# Substitutions in a helical minibinder against a carrier domain-containing protein

A tyrosine on one strand of the target, a carrier domain-containing protein from Pseudomonadota, offers a binder both an aromatic ring to lean on and backbone to hydrogen-bond with. The starting design, an 85-residue minibinder, covers this strand and the neighboring loops and helices mainly with its first two helices.

Target sequence: MQYIAERILLFSEKKCSIRKEVRIRIGVPYPVQQDKVEFSVDRYTSGCRVEIEGIDECGFDLYGMDSLQAVNLASNIEPLIERLSGDYDFFWLSGEPYFDEEDEVD

Starting binder: QFKSFVLFQLNLLLKFLEDGKFKQFKQNAENQIEFLIDQYSKRSGKGDSKISKAMKEFLKSLKKKDDPEEFIEKLKEIIKMVEQQ

Modelled complex:
Amino acid sequence: MQYIAERILLFSEKKCSIRKEVRIRIGVPYPVQQDKVEFSVDRYTSGCRVEIEGIDECGFDLYGMDSLQAVNLASNIEPLIERLSGDYDFFWLSGEPYFDEEDEVD
Amino acid sequence: QFKSFVLFQLNLLLKFLEDGKFKQFKQNAENQIEFLIDQYSKRSGKGDSKISKAMKEFLKSLKKKDDPEEFIEKLKEIIKMVEQQ
Repeated sequence: MQYIAERILLFSEKKCSIRKEVRIRIGVPYPVQQDKVEFSVDRYTSGCRVEIEGIDECGFDLYGMDSLQAVNLASNIEPLIERLSGDYDFFWLSGEPYFDEEDEVD
Repeated sequence: QFKSFVLFQLNLLLKFLEDGKFKQFKQNAENQIEFLIDQYSKRSGKGDSKISKAMKEFLKSLKKKDDPEEFIEKLKEIIKMVEQQ
């Protein structure tokens, strides 16, 4: 896949001290073909793929009314990382925790 | 314009749920709903505030527990609110 952006982080499994690299890649936006999807497609409807390398997790596509919107949606990787944080801990390459927030909510 | 944009995103999510494509729904839903909440926060208006609140509650539900029937119900309610503006 050709990609336009990438973020490299470290991750570990919850009970493991070994940290590995994960790469989150944002693909080149593409026009959605009506015969490839079951929702209605207009002239500018676009998709943008998010790929994950390093964790056994499938990539997925975000869809927008145009390519700018599709890229905008795909580039927000925070929901993805938050969802995966149930199974993994994430860190910046410096080693600092990805989520600085320390406060607990009841 | 903006209404059509919002409805595109909400109807896309609803289509995923109604077609049984729950994995695709989960992969898209938080991104799309967070984006829409952000867009409404940059706009002001009585109806926008009500819709923004409903979207925030929906986002909380997405993060709690998988309940596709609840998601369909909440999505339809939000779509109805947007259509009535």

All structures and outcomes here are computed predictions, with nothing measured at the bench. Each variant is made from, and compared with, the working design, meaning the best binder so far. Substitutions are always in the binder.

## Asn28→Leu

Asn28, in helix 2, hydrogen-bonds to the backbone of target Asp61 and rests against target Leu62. The prediction flags Asn28→Leu for a possible large affinity loss. The variant has no reliable placement on the target and is dropped. Leucine removes the polar group, and its extra bulk may fit poorly this close to the strand.

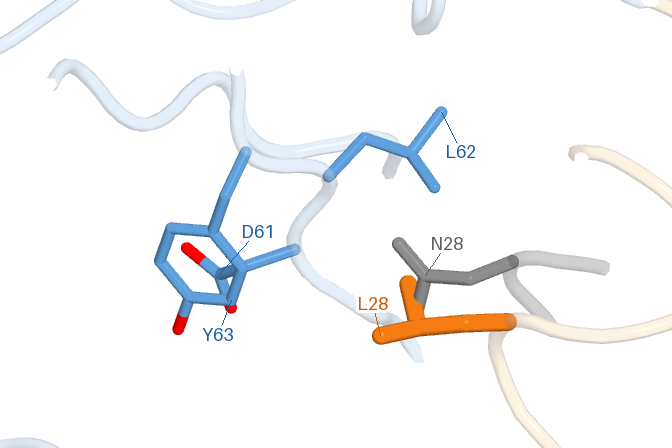
Asn28→Leu, with the old side chain gray, the new one orange, and target Asp61, Leu62 and Tyr63 blue. These views use one predicted model apiece and draw its polar contacts as dashes; the description keeps to bonds found in a majority of the models.

## Gln24→Glu

Gln24, in helix 2, only grazes target Tyr63. In this binder, Gln24→Glu leaves predicted binding about the same. The glutamate finds no lasting partner, which suggests a peripheral position, and the working design keeps glutamine.

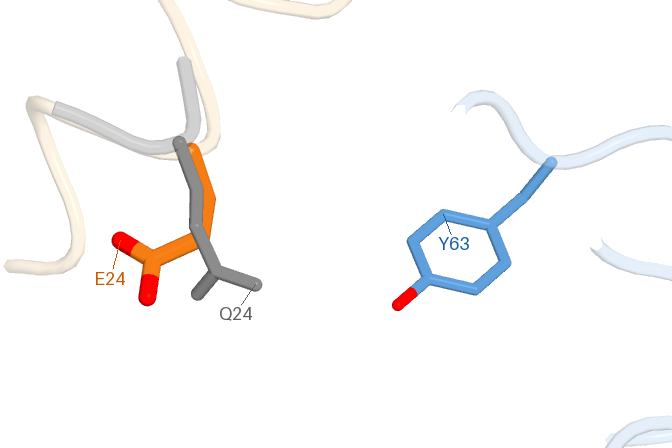
Gln24→Glu beside target Tyr63.

## Leu12→Phe and Asn28→Gln

Leu12, in helix 1, lies against target Phe39 and Tyr63, while Asn28 meets target Asp61 and Leu62. Introduced together, these substitutions are a major setback for predicted binding and are discarded. No convincing complex forms. Both side chains grow, so crowding at either site is plausible.

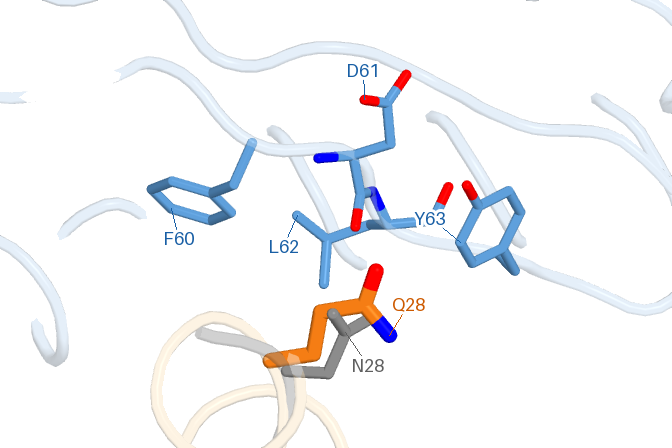
Asn28→Gln overlaid on the earlier pose, with target Asp61, Leu62 and Tyr63.

## Glu30→Lys

Glu30, in helix 2, touches target Pro79 and sits near the like charge of target Glu82. Glu30→Lys is flagged for a large predicted affinity loss, so glutamate stays. The binder's placement becomes uncertain. Reversing the charge should relieve repulsion, and the contacts do not explain the loss, though nearby target Arg83 might disfavor lysine.

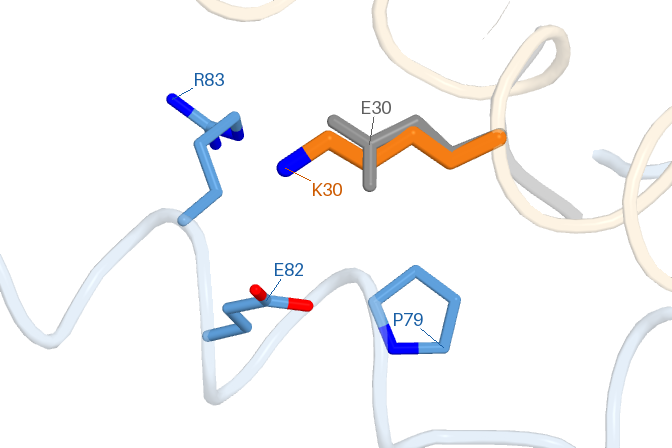
Glu30→Lys overlaid on the earlier pose, with target Pro79, Glu82 and Arg83.

## Phe8→Thr and Phe35→Leu

Phe8, in helix 1, covers target Thr45, Gly64 and Met65. Phe35, in helix 2, covers target Asn72 and Leu73. In this binder, the pair reduces predicted binding and is not kept. No dependable arrangement emerges, perhaps because smaller side chains cannot replace the surface of one or both rings.

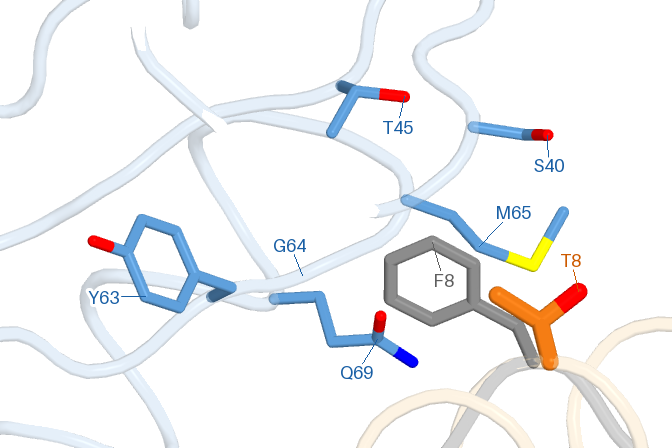
Phe8→Thr overlaid on the earlier pose, with target Thr45, Gly64 and Met65.

## Phe8→Gly and Asn31→Thr

Phe8 sits on the patch around target Gly64. Asn31, in helix 2, touches target Leu62 and hydrogen-bonds to the backbone of target Leu73 and Asn76. Together, the substitutions are a severe setback for modelled binding and are dropped. The binder finds no clear seat. Glycine removes the ring and may loosen the helix, while threonine may not reach the backbone partners.

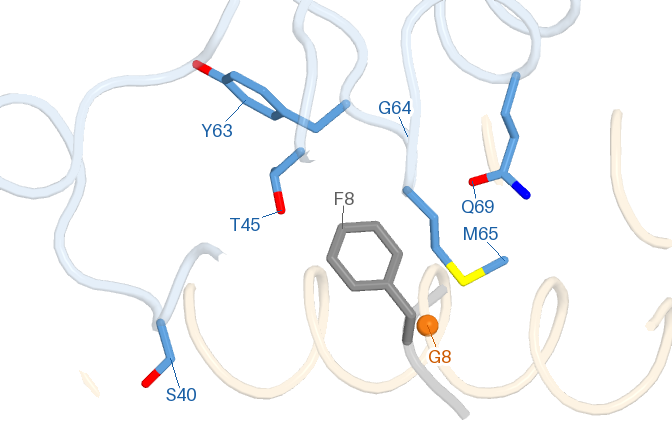
Phe8→Gly near target Thr45, Gly64 and Met65.

## Leu12→Glu

Leu12 contacts the target's aromatic Phe39 and Tyr63. The prediction flags Leu12→Glu for a possible steep affinity loss, and leucine stays. There is no trustworthy bound structure, probably because a carboxylate is costly to pull out of water and press against these rings.

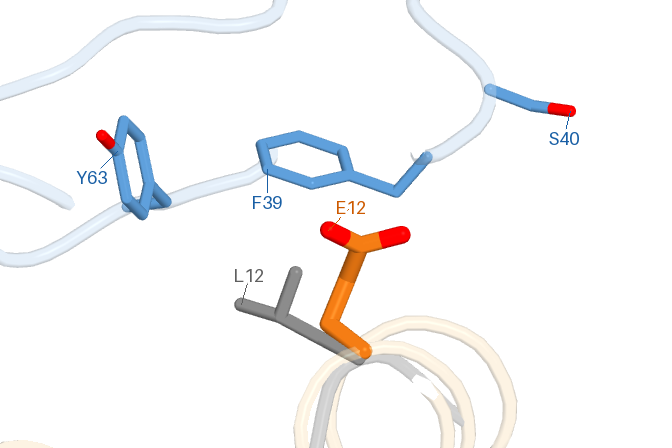
Leu12→Glu overlaid on the earlier pose, with target Phe39, Ser40 and Tyr63.

## Phe8→Gly and Phe16→Leu

Along helix 1, Phe8 meets target Thr45, Gly64 and Met65, and Phe16 meets target Phe39 and Tyr63. In this binder, the pair sharply reduces predicted binding and is set aside. The complex is poorly defined. Both variants containing Phe8→Gly fare badly, which casts suspicion on it, but neither isolates it.

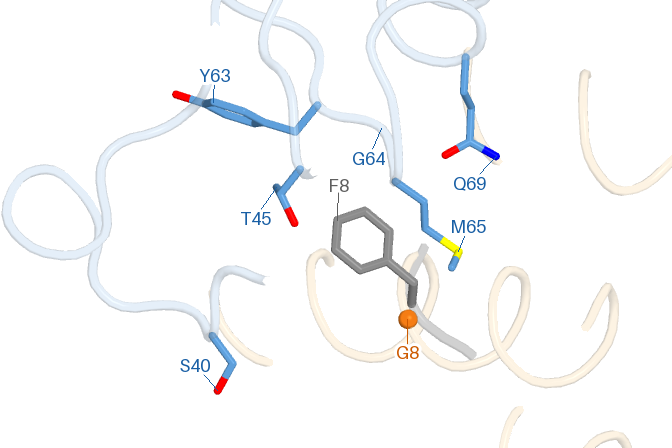
Phe8→Gly overlaid on the earlier pose, with target Thr45, Gly64 and Met65.

## Gln9→His

Gln9, in helix 1, hydrogen-bonds to target Gln69 and the backbone of target Tyr63. Introduced into this binder, Gln9→His is an improvement for predicted binding and joins the working design. Histidine gives up the backbone bond but both hydrogen-bonds to and leans on target Gln69. Its ring may hold a polar group in place with less flexibility to lose.

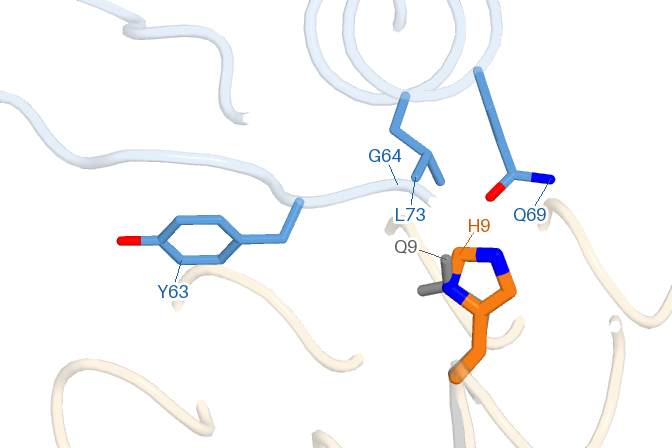
Gln9→His with target Tyr63 and Gln69.

## Phe35→His

Phe35 now rests on target Gln69 and Leu73. Phe35→His draws a flag for a large predicted affinity loss and is not carried forward. The variant cannot be placed reliably. A smaller, more polar ring is probably a poorer partner for the target's leucine.

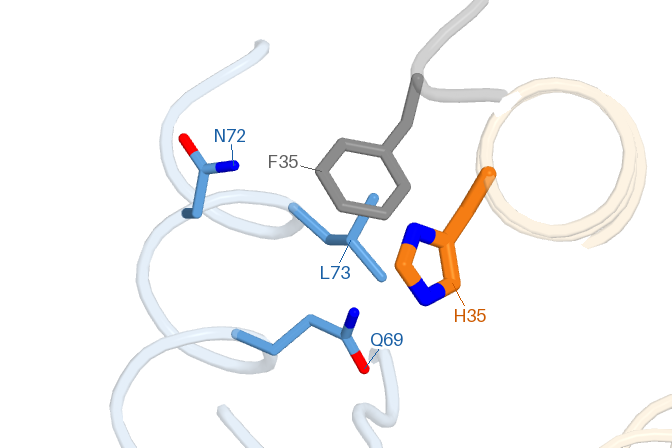
Phe35→His with target Gln69, Asn72 and Leu73.

## Asn28→Thr and Asp38→Gln

Asn28 still bonds to the backbone of target Asp61 and touches target Leu62, while Asp38, further along helix 2, has no stable target contact. In this binder, the pair boosts predicted binding, and both are kept.

Thr28 retains the packing without the hydrogen bond, so that bond appears dispensable, and Gln38 stays out of contact. Given the leucine and glutamine variants, compactness may be what suits position 28. Removing the charge at position 38 could also contribute.

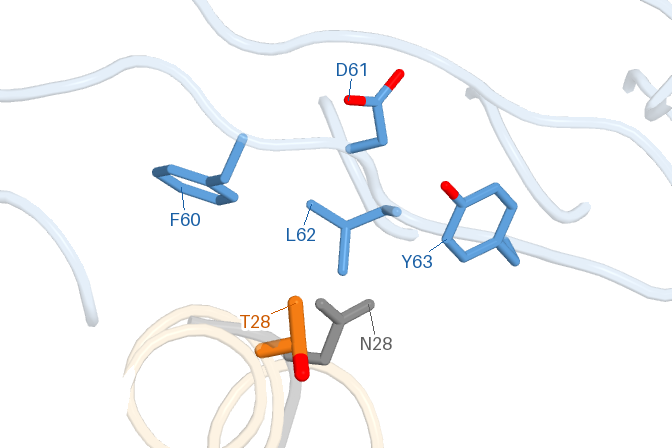
Asn28→Thr with target Asp61 and Leu62.

## Gln24→Glu and Phe35→His

Gln24 brushes target Tyr63, and Phe35 lies across target Gln69, Asn72 and Leu73. Introduced together, the substitutions are a large setback for computed binding and are discarded. No clear binding mode remains. Histidine is the likelier cause, judging by each substitution's earlier result alone.

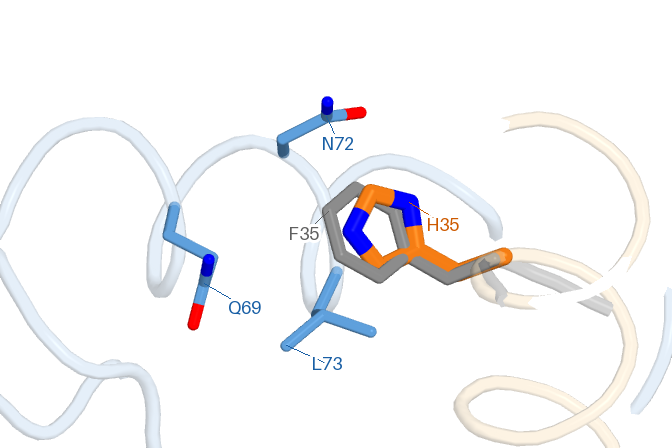
Phe35→His overlaid on the earlier pose, with target Gln69, Asn72 and Leu73.

## Phe5→Asp and Gln27→Leu

Phe5, in helix 1, touches target Met65. Gln27, in helix 2, contacts target Phe60 and hydrogen-bonds to the backbone of target Cys58. The prediction flags this pair for a possible affinity gain, and both enter the working design.

Asp5 still touches target Met65. Leu27 rests on target Phe60, and its backbone hydrogen-bonds to target Arg83. Elsewhere, binder Phe16 loses contact with target Tyr63. Leucine may be a better nonpolar partner for the phenyl ring, although the two substitutions' effects cannot be separated.

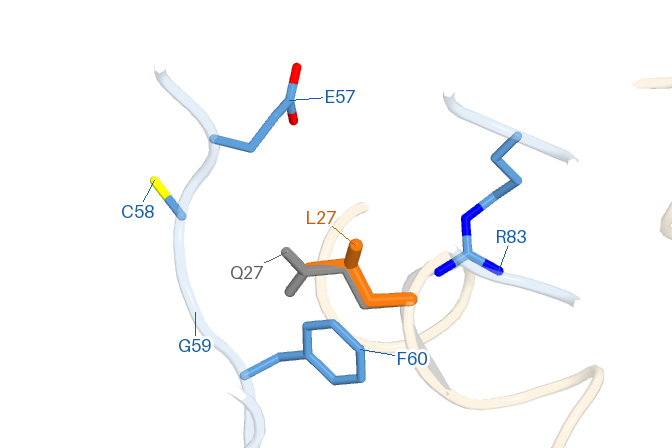
Gln27→Leu with target Cys58, Phe60 and Arg83.

## Leu12→Ile and Gln24→Glu

Leu12 spans target Phe39 and Tyr63, while Gln24 now skims target Asp61. In this binder, the pair reduces predicted binding and is dropped. Ile12 keeps target Phe39 but loses the tyrosine, and Glu24 has no steady partner. Since Gln24→Glu is neutral in the starting design, isoleucine's different branching is the likelier problem.

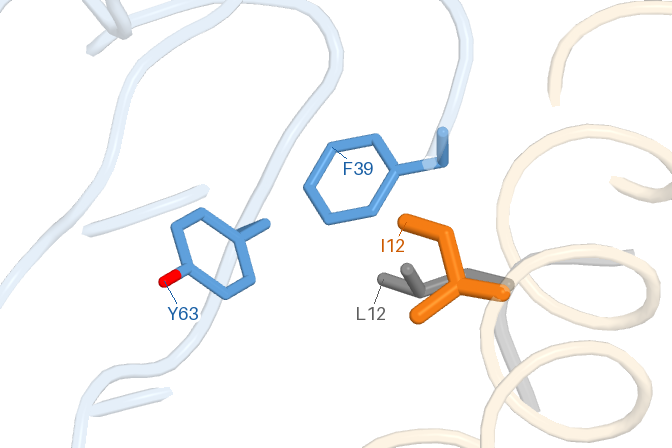
Leu12→Ile with target Phe39 and Tyr63.

## Phe25→Lys

Phe25, in helix 2, makes no persistent contact with the target. Introduced into this binder, Phe25→Lys is a major setback for predicted binding, so phenylalanine stays.

Lys25 grazes target Tyr63, and other contacts rearrange. Binder Phe16 regains that tyrosine, and binder Thr28 and Gln32 bond to the backbone of target Asp61 and Tyr63, respectively. Meanwhile Thr28 leaves target Leu62, and binder Glu30 leaves target Pro79 and Glu82. Phe25 may support the binder's own helix packing, and the added hydrogen bonds apparently do not make up for its loss.

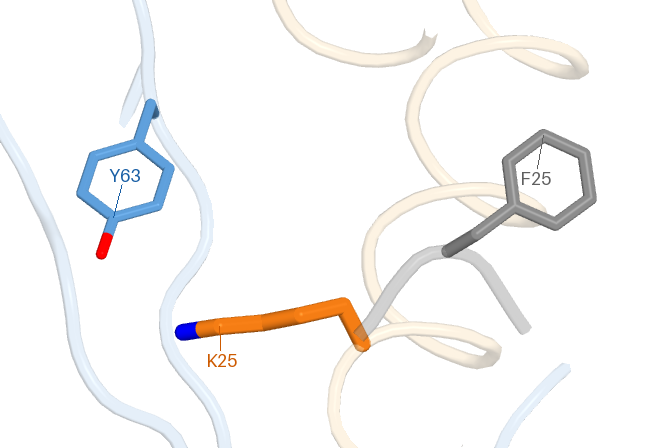
Phe25→Lys near target Tyr63.

## Leu12→Ile and Phe35→His

Leu12 sits against target Phe39 and Tyr63, and Phe35 against target Gln69 and Leu73. The prediction flags a possible affinity loss, and neither substitution is kept. Ile12 again misses the tyrosine. His35 keeps both neighbors and adds a hydrogen bond to target Gln69. Poorer nonpolar packing at either site may outweigh that bond, though the contacts leave unclear why the loss is milder than with histidine alone earlier.

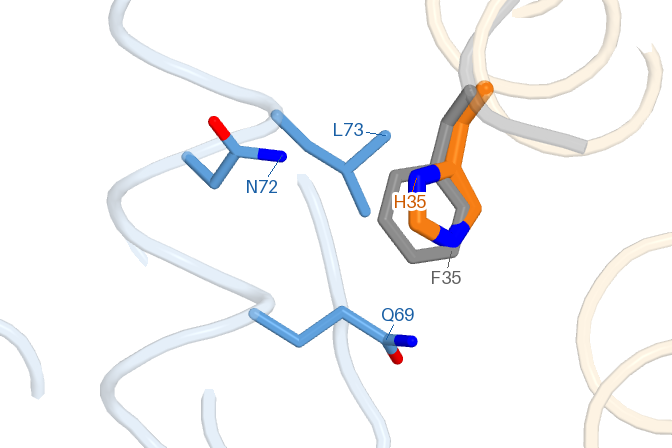
Phe35→His beside target Gln69, Asn72 and Leu73.

## Asn31→Lys

Asn31 touches target Leu62 and bonds to the backbone of target Leu73 and Asn76. In this binder, Asn31→Lys greatly reduces predicted binding and is rejected. No credible complex emerges. A long, charged side chain probably cannot reproduce the short amide's fit against the backbone.

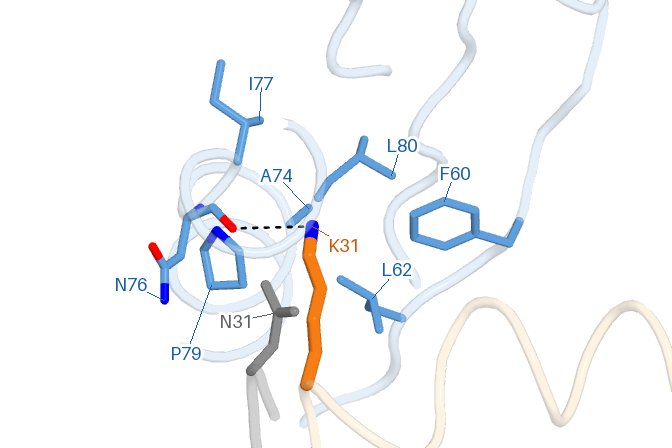
Asn31→Lys with target Leu62, Asn76 and Pro79.

## Phe22→Asn and Phe35→His

Phe22, in helix 2, has no regular target contact, while Phe35 covers target Gln69 and Leu73. Together, the substitutions are a large setback for modelled binding and are discarded.

The binder shifts. Asn22 brushes target Tyr63, and His35 bonds to the backbone of target Leu73 while touching target Leu73, Asn76 and Pro79. Binder Phe16 and Asp19 reach target Phe39, and Phe16 regains target Tyr63. Binder Phe8 loses target Thr45 and Tyr63, and binder Lys15 loses target Glu38. Weakened packing within the binder may compound the cost of histidine.

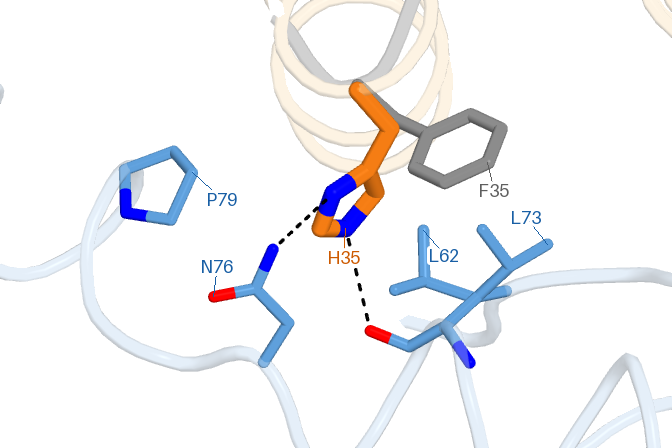
Phe35→His with the old binder laid onto the new pose, near target Leu73, Asn76 and Pro79.

## Glu34→Asp

Glu34, in helix 2, hydrogen-bonds to target Asn76. The prediction flags Glu34→Asp as possibly neutral for affinity, and the working design stands. The shorter aspartate only skims target Asn76 and Pro79, suggesting that the hydrogen bond adds little.

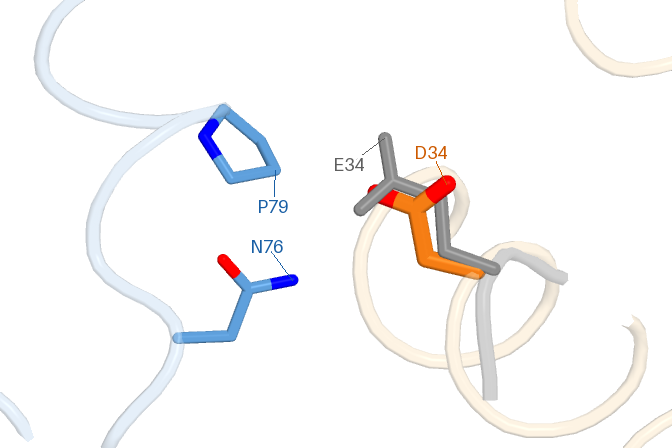
Glu34→Asp with target Asn76 and Pro79.

## The resulting design and what the target favors

The best design carries Phe5→Asp, Gln9→His, Gln27→Leu, Asn28→Thr and Asp38→Gln. Its predicted binding is far better than the starting design's, and its interface is modelled with confidence.

Final binder: QFKSDVLFHLNLLLKFLEDGKFKQFKLTAENQIEFLIQQYSKRSGKGDSKISKAMKEFLKSLKKKDDPEEFIEKLKEIIKMVEQQ

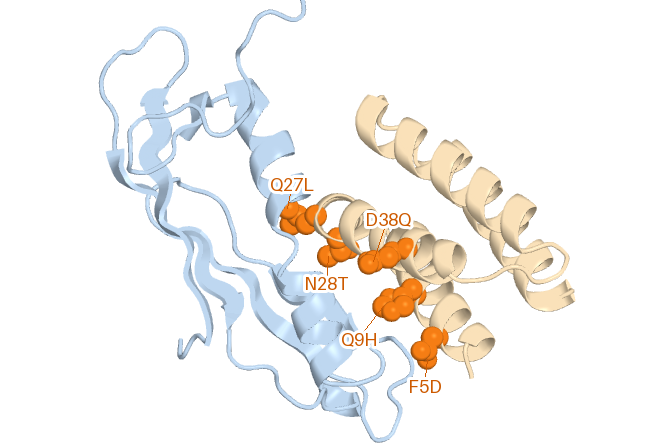
The final complex, with the target pale blue, the binder pale orange and the substituted side chains as orange spheres.

On binder helix 1, the predictions favor leucine at position 12, reaching both target Phe39 and Tyr63, and histidine at 9, hydrogen-bonding to target Gln69. They also favor keeping phenylalanine at 8 over target Gly64 and Met65, although that evidence comes only from paired substitutions.

On helix 2, they favor asparagine at 31 against the backbone of target Leu73 and Asn76, phenylalanine at 35 on target Leu73, and glutamate over lysine at 30. A compact residue at 28 by target Leu62 and a nonpolar one at 27 by target Phe60 look suitable, though each gain comes with a second substitution. Positions 24 and 34 tolerate the conservative changes tried.

The predictions argue against charge or altered branching at 12, longer side chains at 28 or 31, and histidine at 35. They also caution against polar replacements for Phe25 and possibly Phe22, which may support the interface from within the binder.